The binder covered a largely helical surface on a rubrerythrin diiron-binding domain-containing protein from Planctomycetota. This surface joined two helical segments, far apart in sequence, with a short strand and the loop after it. All structures were computed, and every statement about binding came from a prediction for the interface, not from a measurement.

Target sequence: MVNEKSDVLKKILETAIVQENKSKKFYLKMRDQIQNEDARKRLKLMADSEQEHEEIVTSWYEEAYGKTFDPESTTSHENRLDVQKLDDNAALIDVVRLIAKAENKAYQFYKNAAFTAKTPEEKKLFETLASAEQMHADQSLTELDMLAGEEFFFSDEEIPWEI

Starting minibinder (89 residues): MAIRAKINEDVLIIDWDYSSDDLESDGVFVVFANEEAFREGNEMLANIHAEGDEVTVAGLSPALKKYLKSEKDLKKLLKLAKKALKEEQ

Computed backbone of the complex, before any changes:
């Protein structure tokens, strides 16, 4: 029983639902394509997080507008670069790098949504989601630093016995 | 299909995101500050929604005003987004 709210909020929530659904599918599609078990586990965790976010924004939309929005009803072009850069031999570092980019994009969206929000409750929602996506991006950057260190640590350029 | 939009000295990227026949959204576009931002998912400036003849900014970064110096610049950006919608149809 919600009167028409700002058309802006409705558009923000619709975009959020689409993006969370697409991110979930992106992570699961990558998971299905690669063999590295650590990367598969990481991708599953990310997909579960996106599902939770999708449920949160969907609930807000239904409460605000009294109807459902089905992201499957949308037409979009995929970012083929994200999918086509991974083959079944992809290293964990390559997957984590793609996760970092995707999570940073989500962070930017929710940060902008929070700036645009008209009410304290809407701002709190979007700030909370922005913080969650930022934490995921920061975690991925930390993982990249650790993985780069492992690659350096296992370099044998300073140990010439294999020459 | 991303559109390169020259606004003053900058070239912004307007990327088509989605549309829905079941909803009042004919097209949604994302605006990035430059090519690198577009590739990396950084510096997203705005989300632009098209509904028939109307174009709405629905989510924007405070950084957008670094690129849009006047209402004229905003009108140009919205016009280019609407043109991109026609080209996708």
């Amino acid at each position: 029983m919600v009167n028409e709210k700002s058309d802006v909020l409705k558009k923000i929530l619709e975009t959020a639902i689409v993006q969370e659904n697409k991110s979930k599918k992106f992570y699961l599609k990558m998971r299905d394509q690669i063999q590295n078990e650590d990367a598969r586990k990481r991708l599953k965790l990310m997909a579960d997080s996106e599902q939770e976010h999708e449920e949160i924004v969907t609930s807000w939309y239904e409460e605000a507008y009294g109807k459902t929005f089905d992201p499957e009803s949308t037409t979009s072009h995929e970012n083929r670069l994200d999918v086509q850069k991974l083959d079944d031999n992809a290293a964990l570092i390559d997957v984590v790098r793609l996760i970092a980019k995707a999570e940073n994009k989500a962070y930017q969206f929710y940060k902008n949504a929070a700036f645009t929000a008209k009410t304290p409750e809407e701002k709190k929602l979007f700030e909370t989601l922005a913080s969650a996506e930022q934490m995921h991006a920061d975690q991925s950057l930390t993982e990249l630093d650790m993985l780069a260190g492992e690659e350096f640590f296992f370099s044998d350029e300073e140990i010439p016995w294999e020459i | 299909m991303a559109i390169r939009a020259k606004i003053n000295e900058d070239v912004l990227i307007i990327d088509w995101d989605y549309s829905s026949d079941d909803l009042e959204s004919d097209g949604v576009f994302v605006v990035f500050a430059n090519e690198e931002a577009f590739r990396e998912g950084n510096e997203m400036l705005a989300n632009i929604h098209a509904e028939g003849d109307e174009v709405t900014v629905a989510g924007l970064s405070p950084a957008l005003k670094k690129y849009l110096k006047s209402e004229k610049d905003l009108k140009k950006l919205l016009k280019l987004a609407k043109k991109a919608l026609k080209e996708e149809q």

Each step was built on and compared with the current lead, the best design up to that point.

## Step 1: N47T and L60A

Binder Asn47, in strand 4, rested against target Phe109. Binder Leu60, in a loop, lay against target Phe115 and made a backbone hydrogen bond to Thr116. With both substitutions, predicted binding was greatly improved, and the variant became the current lead. Thr47 kept the Phe109 contact, while Ala60 kept only the hydrogen bond. Elsewhere, binder Arg39 gained a backbone hydrogen bond to target Lys101, and binder Thr56 met target Val8. Threonine's preference for strands may have contributed, but neither substitution was tested alone.

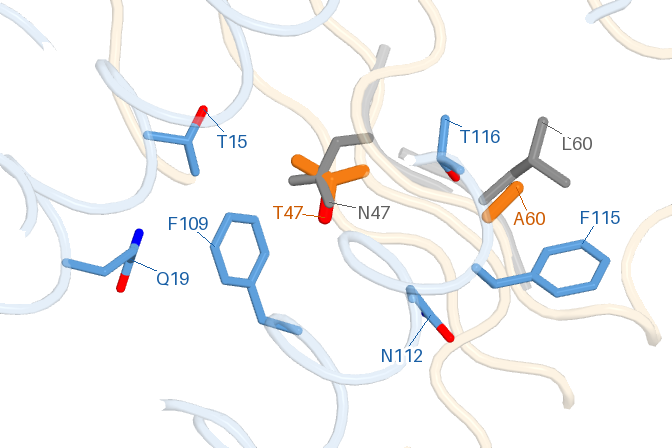
N47T and L60A near target Phe109, Phe115 and Thr116, with old side chains gray, new ones orange and target residues blue. These views use one predicted model apiece and draw its polar contacts as dashes; the text goes by what most predictions agree on, which may be fewer bonds.

## Step 2: R39K and G41P

Binder Arg39 (helix 1) and Gly41 (the following loop) made backbone hydrogen bonds to target Lys101 and Asn104, respectively. The pair of substitutions was predicted to destabilize the complex severely and was dropped. No reliable pose emerged. Proline may have distorted the loop, although an effect of R39K could not be excluded.

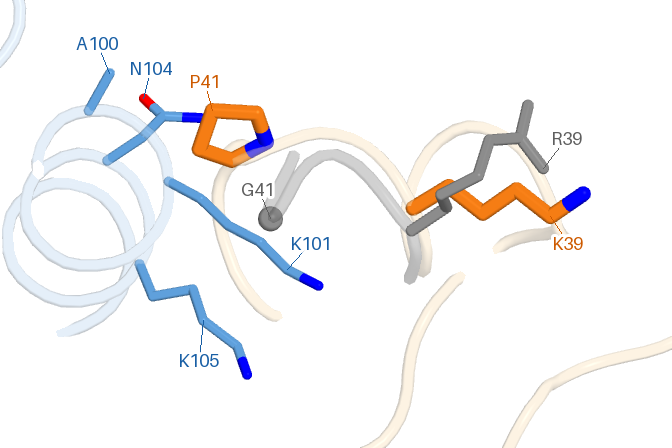
R39K and G41P overlaid on the lead's pose, near target Lys101 and Asn104.

## Step 3: Y18L and E71D

Binder Tyr18, in strand 2, hydrogen-bonded to target Thr15 and nestled against Thr15, Val18 and Thr74. Binder Glu71, in helix 2, had no consistent target contact. Predicted binding was sharply reduced, and the lead stood. The variant could not be placed with confidence. Loss of the tyrosine's ring and hydroxyl seemed the likelier cause, though it was not isolated.

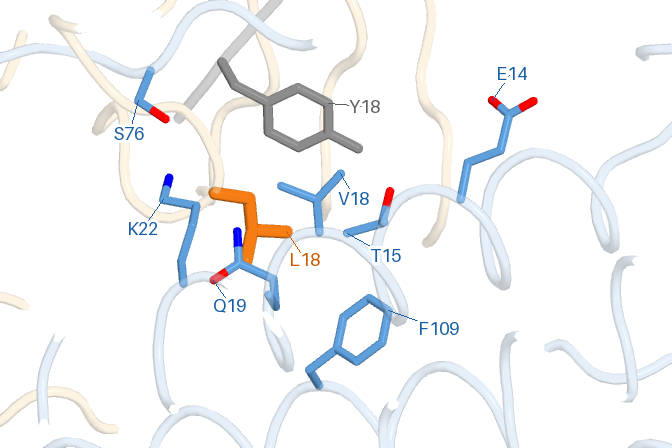
Y18L overlaid on the lead's pose, near target Thr15 and Val18.

## Step 4: L45P

Binder Leu45, in strand 4, only grazed target Asn112. Proline here was expected to hurt binding badly and was not kept. The pose became uncertain, plausibly because proline lacks the amide hydrogen used in strand pairing and disturbed the binder's own sheet.

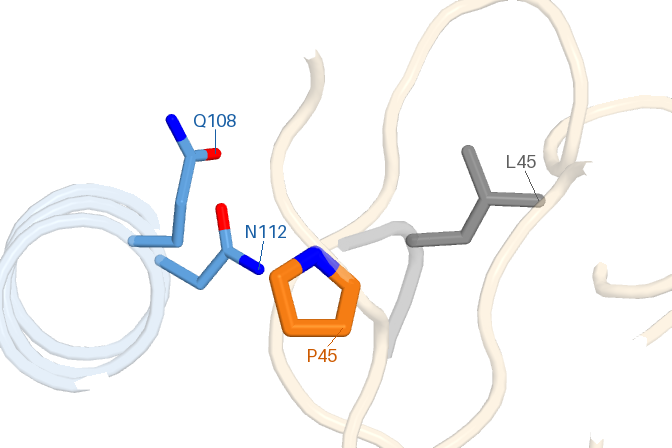
L45P overlaid on the lead's pose, near target Gln108 and Asn112.

## Step 5: L45I

The same binder leucine, at the fringe of target Asn112, was exchanged for its isomer. Predicted binding was reduced, so leucine stayed. Ile45 still brushed Asn112, but three contacts disappeared elsewhere: binder Tyr18 with target Thr74, binder Thr56 with target Val8, and binder Ala58 with target Lys11. Branching closer to the backbone may have shifted how the sheet sat on the target.

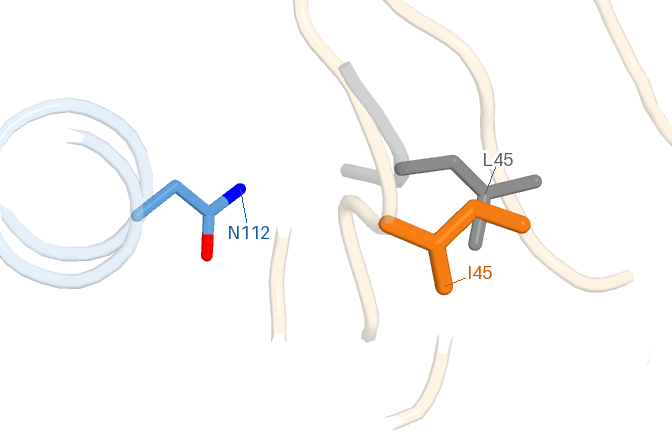
L45I beside target Asn112.

## Step 6: M44L and G59L

Binder Met44, in a loop, lay across target Lys105, Gln108 and Phe109, with a backbone hydrogen bond to Asn112. Binder Gly59, in strand 5, lightly touched target Asn112 and Thr116. Together the substitutions were predicted to destabilize the complex strongly, and both were discarded. No dependable pose remained. Leucine might have lacked methionine's reach at one position or crowded the target at the other.

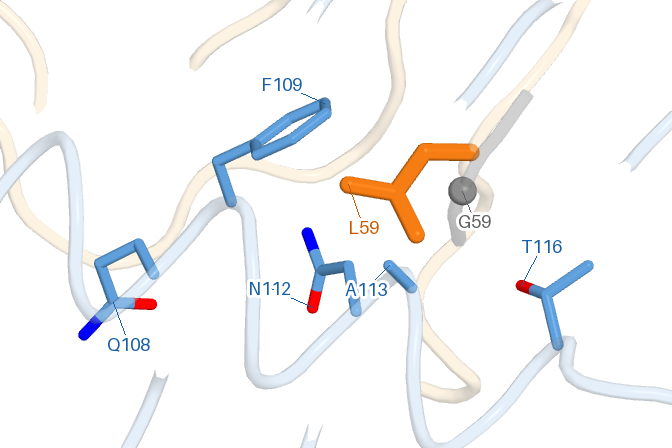
G59L overlaid on the lead's pose, near target Asn112 and Thr116.

## Step 7: Y18T and E43N

Binder Tyr18 engaged target Thr15, Val18 and Thr74, whereas the binder's loop residue Glu43 scarcely reached target Gln108. Predicted binding was greatly reduced, leaving the lead in place. The new contacts could not be assigned. Threonine was probably too short to replace tyrosine, which would fit step 3, but again a second substitution clouded the comparison.

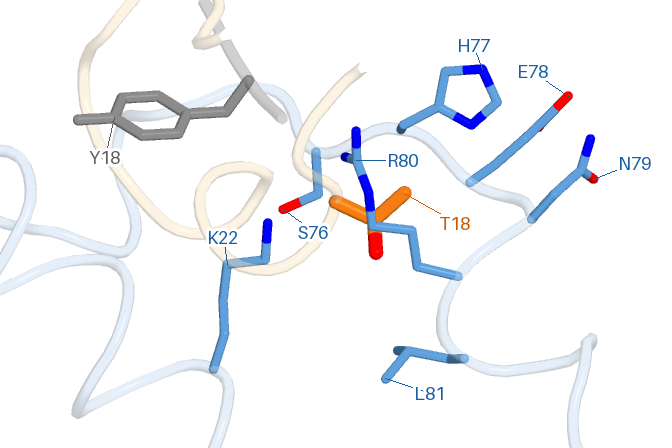
Y18T overlaid on the lead's pose, near target Lys22, Ser76 and His77.

## Step 8: W16I

Binder Trp16, in strand 2, leaned on His77 in the target's loop. Isoleucine was predicted to stabilize the complex and entered the current lead. Ile16 made only marginal contact with His77. Binder Met44 gained a backbone hydrogen bond to target Gln108, while those from binder Arg39 and Gly41 to target Lys101 and Asn104 were lost. These contacts did not clearly explain the gain; a smaller, strand-favoring residue may have let the binder settle differently.

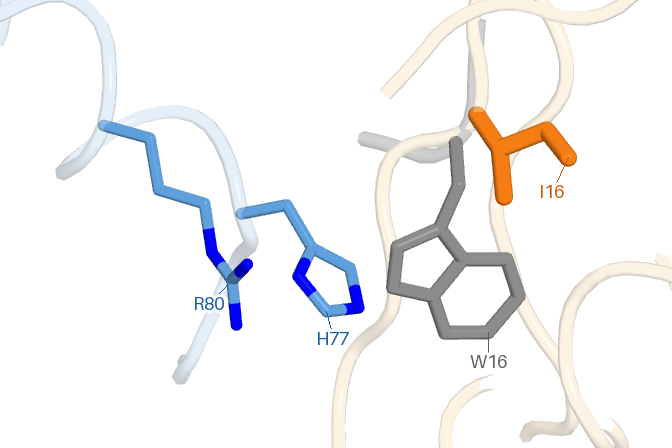
W16I near target His77 and Arg80.

## Step 9: G41W

In the current lead, binder Gly41 shared a main-chain hydrogen bond with target Lys105. Tryptophan was expected to hurt binding severely and was rejected. The variant had no well-defined pose. The indole may have found no room, or the loop may have needed backbone angles that favor glycine.

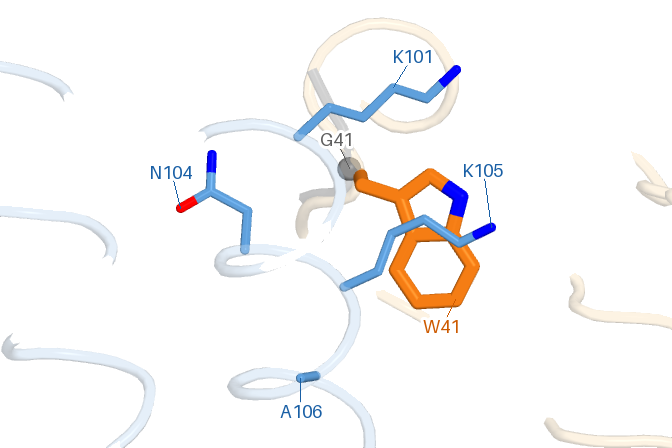
G41W overlaid on the lead's pose, near target Asn104 and Lys105.

## Step 10: D17K

Binder Asp17, in strand 2, made glancing contact with target Lys22, Ser76 and His77. Reversing its charge greatly reduced predicted binding, so aspartate was retained. No trustworthy pose was obtained, but repulsion from target Lys22 and Lys105 offered a plausible reason.

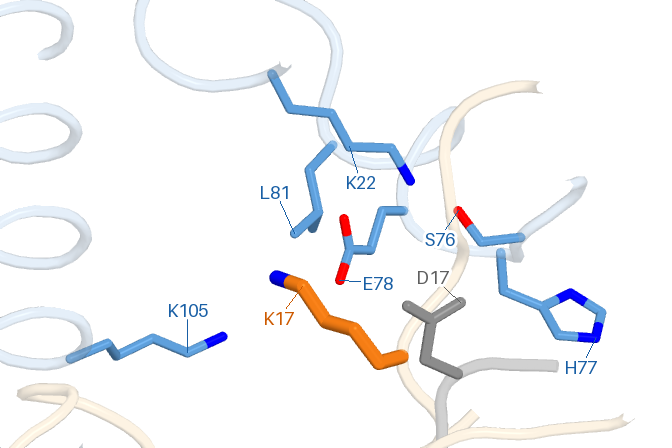
D17K overlaid on the lead's pose, near target Lys22 and Lys105.

## Step 11: G41H

Histidine replaced binder Gly41, whose backbone bonded to that of target Lys105. The substitution was predicted to destabilize the complex markedly and was set aside. Placement was again uncertain, suggesting that even a ring smaller than tryptophan's did not suit this loop.

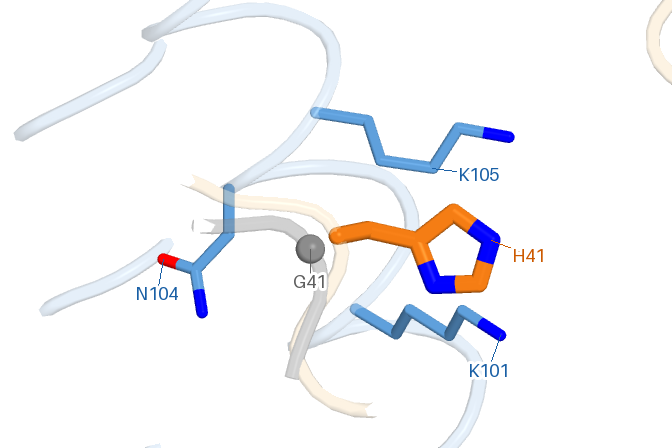
G41H overlaid on the lead's pose, near target Lys101, Asn104 and Lys105.

## Step 12: D17E

Binder Asp17, loosely touching target Lys22, Ser76 and His77, was lengthened by one methylene group. Predicted binding was essentially unchanged, and the lead kept aspartate. Glu17 formed a hydrogen bond to target Gln19 and a salt bridge to target Lys105. These brought no clear advantage, but the contrast with lysine suggested that charge mattered more than length.

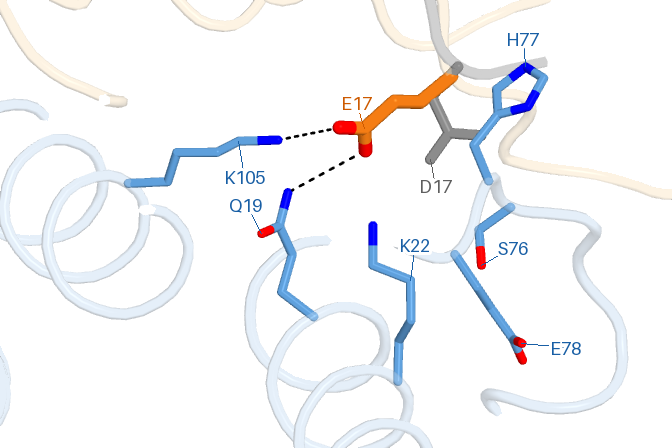
D17E near target Gln19, Lys22 and Lys105.

## Step 13: A60Y

Binder Ala60 offered only a backbone hydrogen bond to target Thr116. Tyrosine was expected to help binding and was carried into the current lead. In place of that bond, Tyr60 lay against target Phe115 and Thr116. Its ring probably covered nonpolar surface that alanine had left exposed.

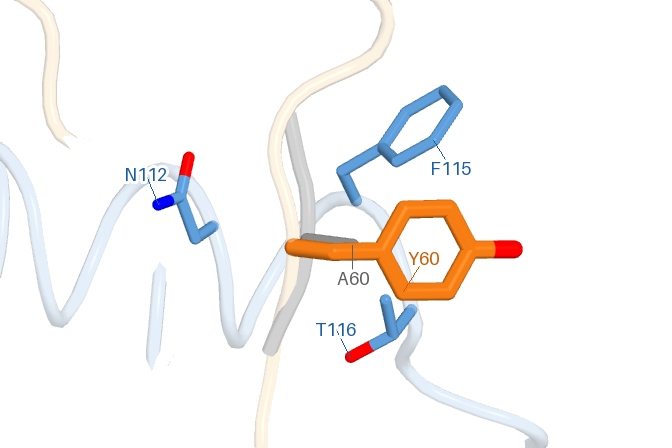
A60Y near target Phe115 and Thr116.

## Step 14: H49Q

Binder His49, in strand 4, rested on target Lys11 and hydrogen-bonded to both that residue's backbone and target Thr15. With glutamine, predicted binding was much reduced, and histidine stayed. The pose could not be established. Glutamine can also form hydrogen bonds, so the shape and rigidity of the ring may have been what counted.

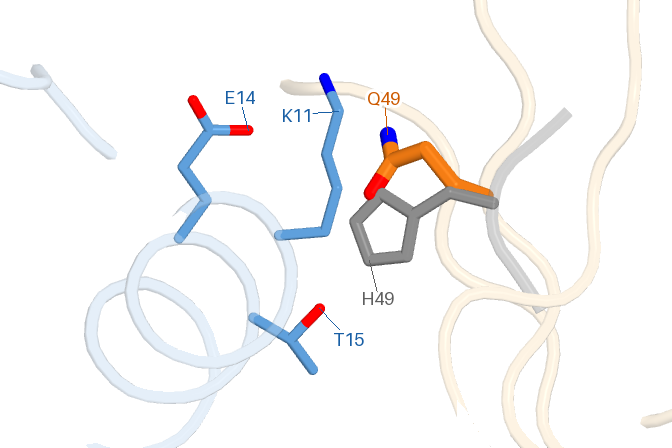
H49Q overlaid on the lead's pose, near target Lys11 and Thr15.

## Step 15: D15L and G41M

Both binder residues held target Lys105: Asp15, in strand 2, by a salt bridge, and Gly41 through the main chain. The combination was expected to hurt binding greatly and was not adopted. No convincing pose resulted. The other substitutions at Gly41 made methionine suspect, but removing the negative charge could also have contributed.

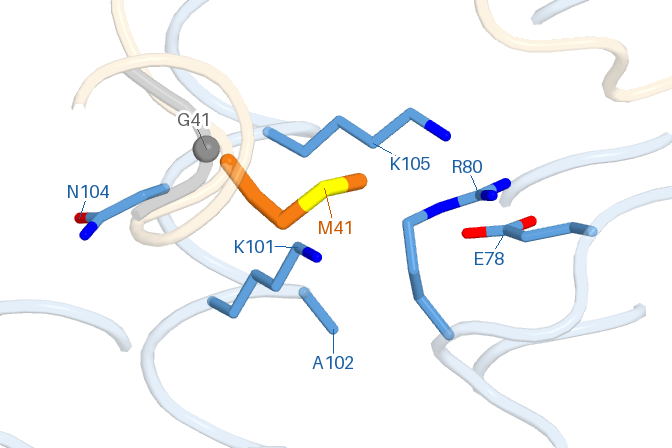
G41M overlaid on the lead's pose, near target Lys101, Asn104 and Lys105.

## Step 16: D17S

In the lead carrying Tyr60, binder Asp17 formed salt bridges with target Lys22 and Lys105, a hydrogen bond to Gln19, and a main-chain bond with His77. Serine was predicted to destabilize the complex severely, and the lead was kept. The variant lacked a reliable pose. A neutral hydroxyl presumably could not replace the carboxylate that both aspartate and glutamate supplied.

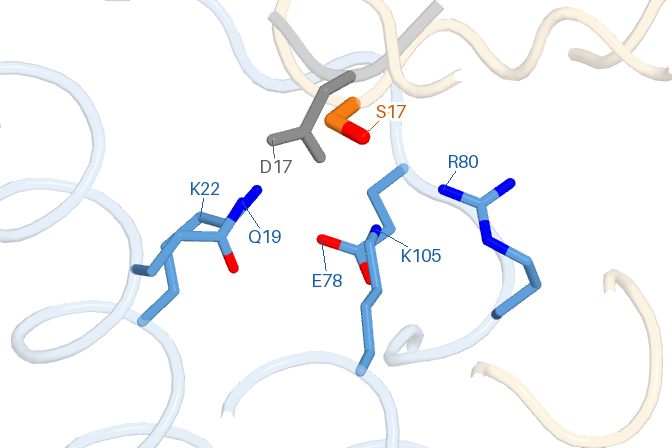
D17S overlaid on the lead's pose, near target Gln19, Lys22 and Lys105.

## The resulting design

The best design was that of step 13, which differed from the start by W16I, N47T and L60Y. Its modelled interface was confident, and its predicted binding was greatly improved over the start.

Final sequence: MAIRAKINEDVLIIDIDYSSDDLESDGVFVVFANEEAFREGNEMLATIHAEGDEVTVAGYSPALKKYLKSEKDLKKLLKLAKKALKEEQ

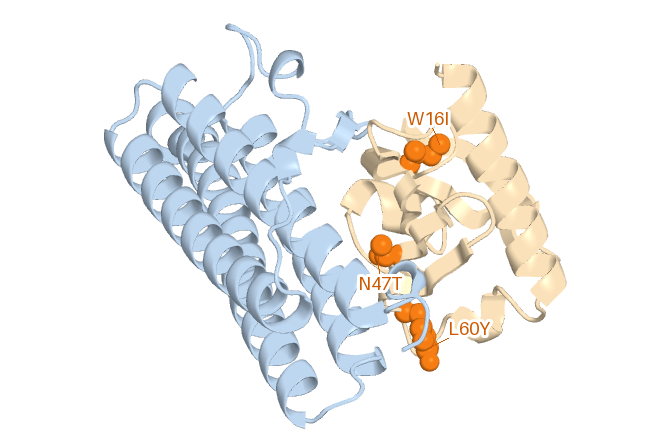
The whole final complex, with the target pale blue, the binder pale orange and the side chains that differ from the start as orange spheres.

## What the predictions favored

Opposite target Lys22 and Lys105, the predictions favored an acidic side chain at binder position 17, either aspartate or glutamate, over lysine or serine. Binder Asp15 added a further salt bridge to Lys105. Around target Thr15, they favored rings able to form hydrogen bonds: binder His49 and, on evidence from paired substitutions only, Tyr18. Tyrosine was preferred to alanine at binder position 60, against target Phe115, and isoleucine to tryptophan at position 16, beside target His77. Binder Met44 and Thr47 covered target Phe109, although their separate contributions were not established.

The predictions also favored keeping binder Gly41, where the two backbones met, and Leu45, despite its slight contact with the target. The changes to avoid were bulky residues at position 41, proline or isoleucine at 45, loss of the negative charge at 17, and loss of the ring at 49 and probably at 18.